How do you cover a broad patch of aliphatic and aromatic side chains, spread across strands and a helix and fringed with polar groups? This site on a DUF2281 domain-containing protein from Bacteroidota poses that problem to a 78-residue helical minibinder.

Target sequence: MPKHNVFIDLPKRELGNVDAVFEINQDDSRLGTITISKGGLDYYPSNAKKPIKINWSQFDSMVKDWNEG

Starting binder: DNKELFEAALEAAREFARENGASEEDQELGDRAAEKLRSRARSRKGTIKAIIILLTLYYLLVEDPDFGRSIARRIINS

The two are predicted to dock like this:
């Protein structure tokens, strides 16, 4: 029976100007990295060299798309 | 299902919001939205999408609460 250990690393920051970095791992492999800041969100899938940049308008659209699914 | 991955992300998001001073009202609003996201995360692809939305939501409840609340209410009322 395989076990899967998934950890999300969340750096602490001071209030008022917090950037968040989430590293999504499964076992010893990086599934992706999400960096969130005031300007939006950068998603680095697995081995991507460039992020997928999502501004807040695009994020809102993604939420709408989720609700239809 | 990818329940373990979602729950790990949720715990990280809750801790982030609490440690960074999100109000109890906003934390509860986020938790209600998380319930909806959990119920809709049925495939691996859907779970990854739900996690991205979830993490971003709790971040916004800290850094831009008006926008975060708007997103949360949209998810809850879906």
């Amino acid at each position: 029976m395989p076990k899967h250990n998934v950890f999300i690393d969340l750096p602490k920051r001071e209030l008022g100007n917090v950037d968040a970095v989430f590293e999504i791992n499964q076992d010893d492999s990086r599934l992706g990295t999400i960096t969130i800041s005031k300007g939006g969100l950068d998603y680095y899938p697995s081995n991507a060299k460039k992020p997928i940049k999502i501004n807040w308008s695009q994020f809102d659209s993604m939420v709408k798309d989720w609700n239809e699914g | 299902d990818n329940k373990e991955l979602f729950e790990a992300a949720l715990e990280a998001a809750r801790e982030f919001a609490r440690e960074n001073g999100a109000s109890e009202e906003d934390q509860e609003l986020g938790d209600r939205a998380a319930e909806k996201l959990r119920s809709r995360a049925r495939s691996r692809k859907g779970t990854i999408k739900a996690i991205i939305i979830l993490l971003t939501l709790y971040y916004l409840l800290v850094e831009d609460p008006d926008f975060g609340r708007s997103i949360a209410r949209r998810i809850i009322n879906s």

Nothing here was measured: all structures and outcomes are computed predictions. Each candidate is made from, and compared with, the best design so far, called the template.

## Candidate 1

Lysine in place of Leu5, aspartate in place of Glu19 and methionine in place of Phe67 are predicted to weaken binding. In the template, Leu5 grazes target Ile24, Phe67 rests on target Trp56, and Glu19 has no lasting partner. Losing hydrophobic cover may matter, but the candidate cannot be placed reliably, so its contacts are unknown.

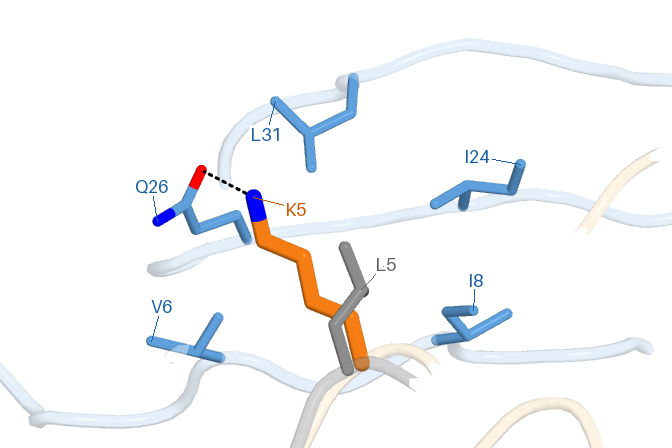
Lysine (orange) in place of Leu5 (gray), with target Val6, Ile24 and Leu31 in blue. Each close-up shows one of several predicted models, with close polar atoms joined by dashes; the description keeps to bonds found in a majority of the models.

## Candidate 2

With alanine in place of Gly46 and methionine in place of Ile48, predicted affinity is higher. Both lie in binder helix 3. Position 46 gives up a faint contact with target Trp66, while Met48 brushes target Ile24 as well as Tyr43. Alanine may steady the helix and methionine adds reach, but their effects cannot be separated. Both enter the template.

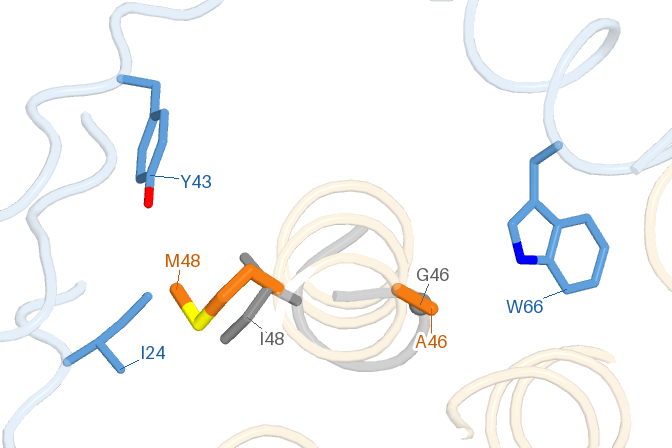
Methionine in place of Ile48 and alanine in place of Gly46, with target Ile24, Tyr43 and Trp66.

## Candidate 3

Leucine in place of Ile53 and methionine in place of Thr56 leave predicted binding about the same. These helix 3 positions keep their partners, with Leu53 adding target Met62 and Met56 adding target Gly40 and Ile54. Binder Ile52, however, loses target Ile34 and Tyr43, perhaps offsetting the gains. The template stays.

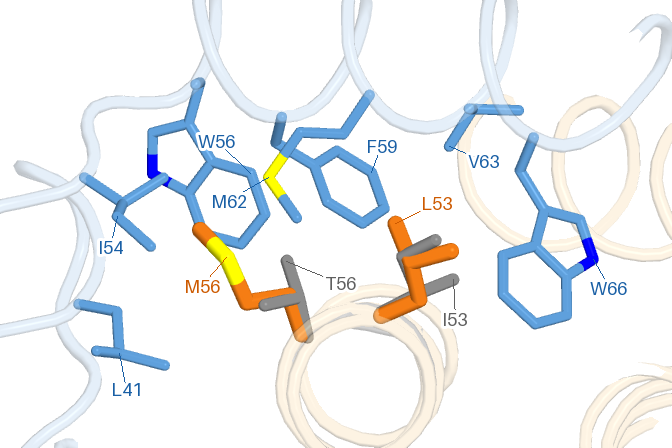
Methionine in place of Thr56 and leucine in place of Ile53, with target Trp56, Phe59 and Trp66, the old binder overlaid on the new pose.

## Candidate 4

Glycine in place of Thr56 is predicted to strengthen binding greatly. Threonine presses against target Leu41, Trp56 and Phe59, whereas glycine only skims them. Elsewhere, binder Met48 and Leu55 gain packing on target Tyr43 and Ile34 respectively, and binder Tyr59 hydrogen-bonds to the backbone of target Lys38, though a few other contacts go. Glycine usually destabilizes helices, but here removing the side chain may let its neighbors seat better. Gly56 is carried forward.

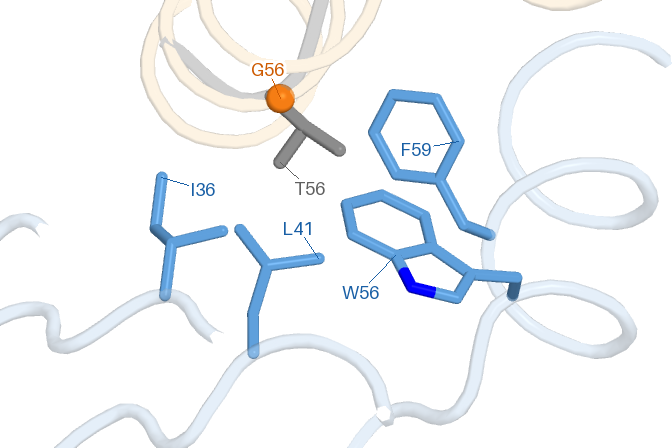
Glycine in place of Thr56, with target Leu41, Trp56 and Phe59, the old binder overlaid on the new pose.

## Candidate 5

Leucine in place of Ile53 and phenylalanine in place of Leu60 make a far poorer predicted binder. The original residues cover the target's helix, Ile53 meeting its Met62, Val63 and Trp66, and Leu60 its Trp56 and Phe59. No trustworthy arrangement emerges for the candidate. Crowding by the ring is plausible, but Leu53, tolerated earlier alongside Met56, could also contribute.

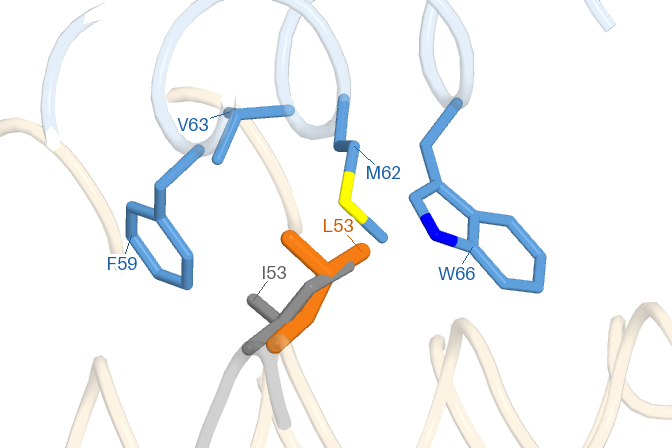
Leucine in place of Ile53, with target Phe59, Met62, Val63 and Trp66.

## Candidate 6

Phenylalanine in place of both Leu55 and Leu57 is expected to hurt. Position 55 keeps target Phe22 and Ile34 and adds Ile24, while position 57 still only grazes target Phe59. The contacts do not explain the decline.

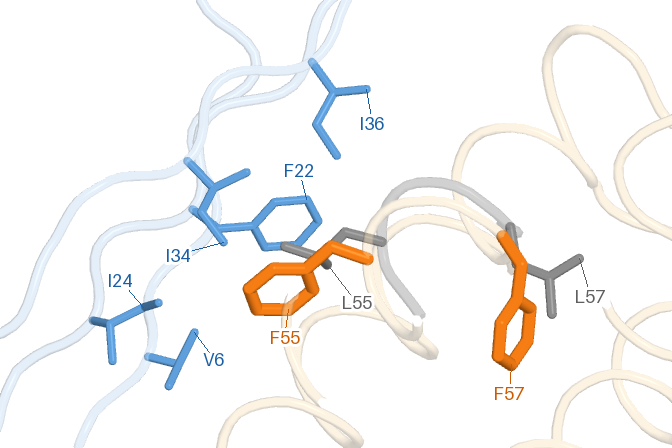
Phenylalanine in place of Leu55 and Leu57, with target Phe22, Ile24 and Ile34.

## Candidate 7

With tyrosine in place of Ile52 and histidine in place of Ile75, the candidate comes out far behind in the prediction. Position 52 keeps target Tyr43 but trades Met62 for Ile34. In helix 4, His75 gives up target Trp66 and hydrogen-bonds to target Asn67. Either partly polar ring may fit this greasy surface less well than isoleucine.

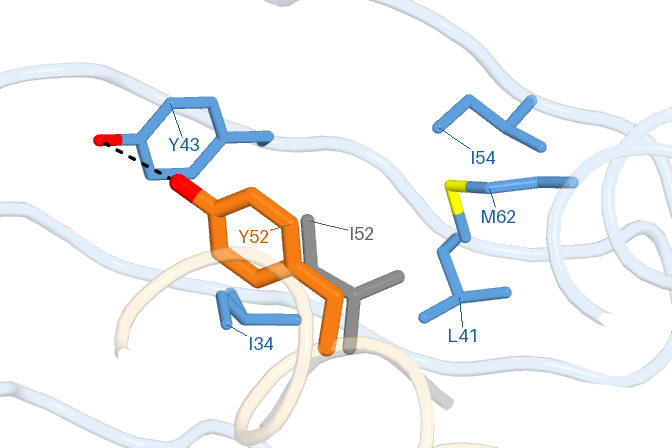
Tyrosine in place of Ile52, with target Ile34, Tyr43 and Met62.

## Candidate 8

Serine in place of Asp1 and methionine in place of Leu37 are expected to help. The binder's first residue loses a glancing contact with target Gln26. In helix 2, methionine lies against target Trp66 as leucine did, and binder Ala50 now joins it. A better fit around that ring is possible, though neither mutation is tested alone. Both are kept.

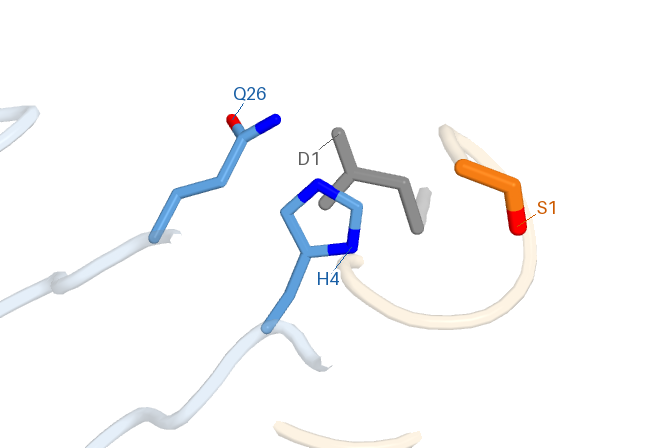
Serine in place of Asp1, with target His4 and Gln26.

## Candidate 9

With methionine in place of Phe16 and glutamate in place of Tyr59, predicted affinity is much lower. Phe16, in helix 1, spans target Leu10, Val18, Ala20 and Phe22; methionine reaches only Pro11 and Phe22. Tyr59 covers target Ile36, Ser37 and Trp56 and hydrogen-bonds to the target's backbone; glutamate retains just Ile36. Either aromatic loss could be costly.

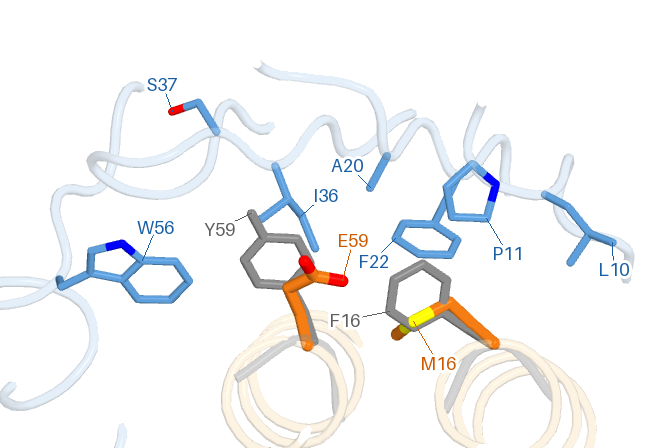
Glutamate in place of Tyr59 and methionine in place of Phe16, with target Leu10, Phe22, Ile36 and Trp56.

## Candidate 10

Serine in place of Ala12 and leucine in place of Ala50 come out level in the prediction. Ser12 exchanges packing on target Phe22 for a hydrogen bond to the backbone of target Val6, while position 50 stays on target Trp66. Gains and losses seem to balance, and neither mutation is kept.

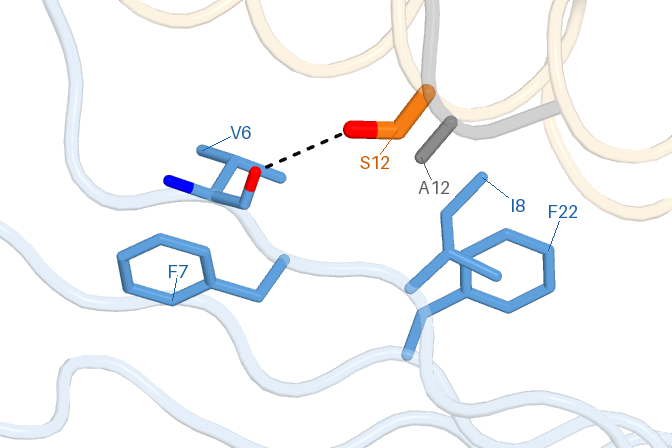
Serine in place of Ala12, with target Val6, Ile8 and Phe22.

## Candidate 11

Proline in place of Arg44 makes essentially no difference to predicted affinity. A hydrogen bond to target Gln26 disappears, suggesting that it contributes little. Proline is probably tolerated because it sits near the start of helix 3. The template keeps arginine.

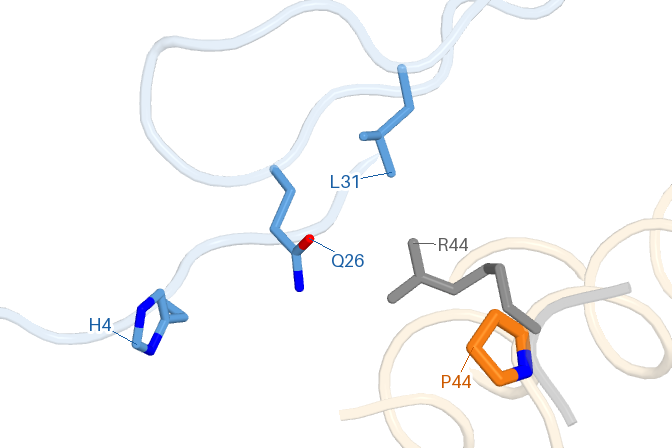
Proline in place of Arg44, with target His4, Gln26 and Leu31.

## Candidate 12

Glutamate in place of Ile52 is predicted to weaken binding. Isoleucine nestles among target Tyr43, Ile54 and Met62, and glutamate keeps only Met62. The likely cost is lost packing, plus a charge in largely nonpolar surroundings.

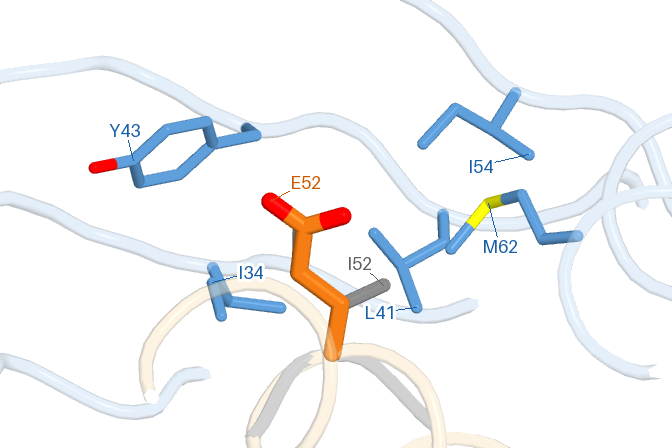
Glutamate in place of Ile52, with target Tyr43, Ile54 and Met62.

## Candidate 13

Proline in place of Leu57 yields a much poorer predicted binder. Proline actually meets target Phe59 more fully than leucine does, but binder Leu60 loses that ring and binder Phe16 loses target Phe22. Unable to donate a backbone hydrogen bond, proline probably distorts helix 3 from within.

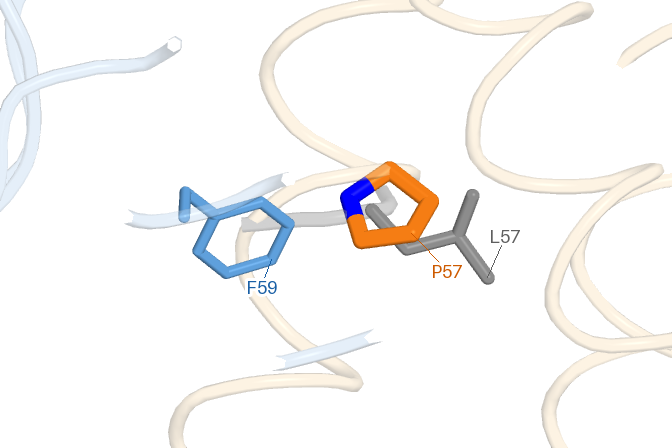
Proline in place of Leu57, with target Phe59.

## Candidate 14

Aspartate in place of Glu4, isoleucine in place of Leu5 and serine in place of Ala8 come out ahead in the prediction. Along helix 1, position 4 stops brushing target Pro2, position 5 keeps target Leu31 while swapping Val6 for Gln26, and position 8 stays on target Val6. Binder Ile52 regains target Ile34. These small shifts single out no cause, and all three mutations join the template.

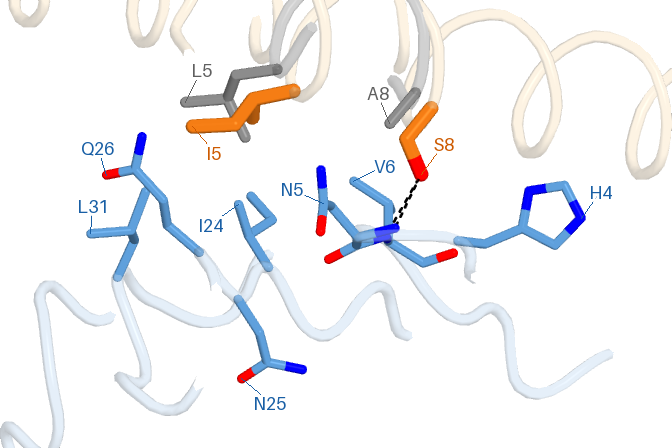
Isoleucine in place of Leu5 and serine in place of Ala8, with target Val6, Gln26 and Leu31.

## Candidate 15

Threonine in place of Ala13 and isoleucine in place of Glu19 lower predicted affinity. Thr13 firms up a marginal contact with target Phe22, and position 19, previously unpartnered, grazes target Leu10. Binder Ile52 loses target Ile34, however, so the branched side chains may shift how the binder sits.

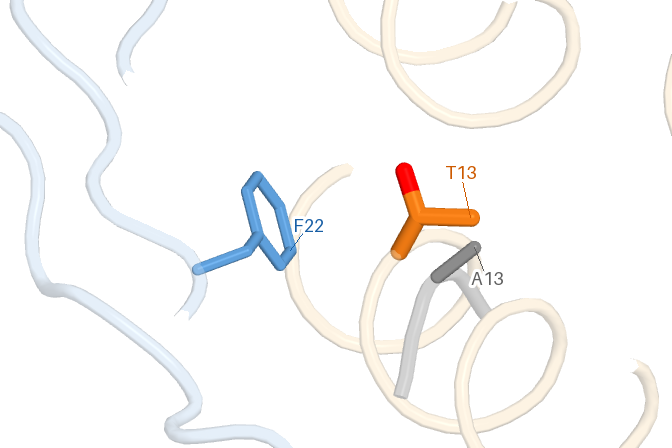
Threonine in place of Ala13, with target Phe22.

## Candidate 16

Threonine in place of Ile5, aspartate in place of Asn20 and leucine in place of Gly56 are expected to hurt badly. Position 5 loses target Leu31, and position 20 loses its hydrogen bond to target Arg13. Leu56 bears on target Ile36, Leu41, Trp56 and Phe59, which glycine only skims. Restoring a side chain may undo glycine's benefit, although the other mutations could share the blame.

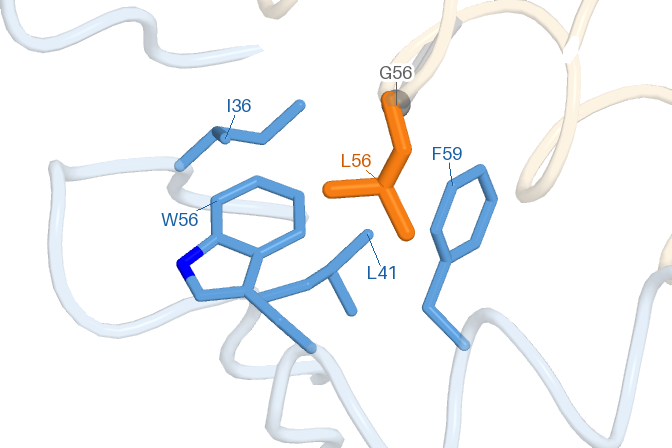
Leucine in place of Gly56, with target Ile36, Leu41, Trp56 and Phe59.

## What this target wants

Candidate 14 is the best overall and a far better predicted binder than the start. It carries Ser1, Asp4, Ile5, Ser8, Met37, Ala46, Met48 and Gly56.

Final binder: SNKDIFESALEAAREFARENGASEEDQELGDRAAEKMRSRARSRKATMKAIIILLGLYYLLVEDPDFGRSIARRIINS

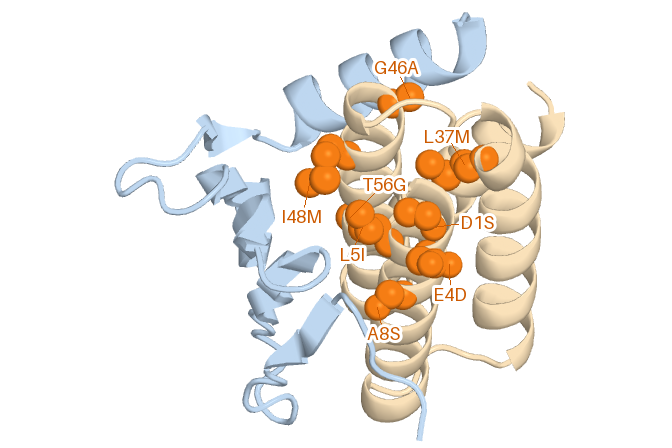
The final complex, with the target pale blue, the binder pale orange and the side chains that differ from the start as orange spheres.

The predictions favor a largely hydrophobic helix 3. Its aliphatic Met48, Ile52 and Leu55 meet the target's strands, while its Ile53 and Leu60 cover the target's helix. Among them, binder position 56 does best as glycine, the only gain traced to a single mutation.

Around this core, the favored binder keeps aromatic Phe16 against target Phe22, and Tyr59 for both packing and hydrogen bonds to the target's backbone. Binder Ile5, Met37, Phe67, Ile71 and Ile75 extend the nonpolar cover.

The predictions argue against glutamate at binder position 52 and proline at 57. Less certainly, since these mutations came in groups, they disfavor replacing the interface's leucines and isoleucines with rings, or giving up the aromatics at 16 and 59. Overall, they seem to reward how well the whole face fits more than added contact at any one position.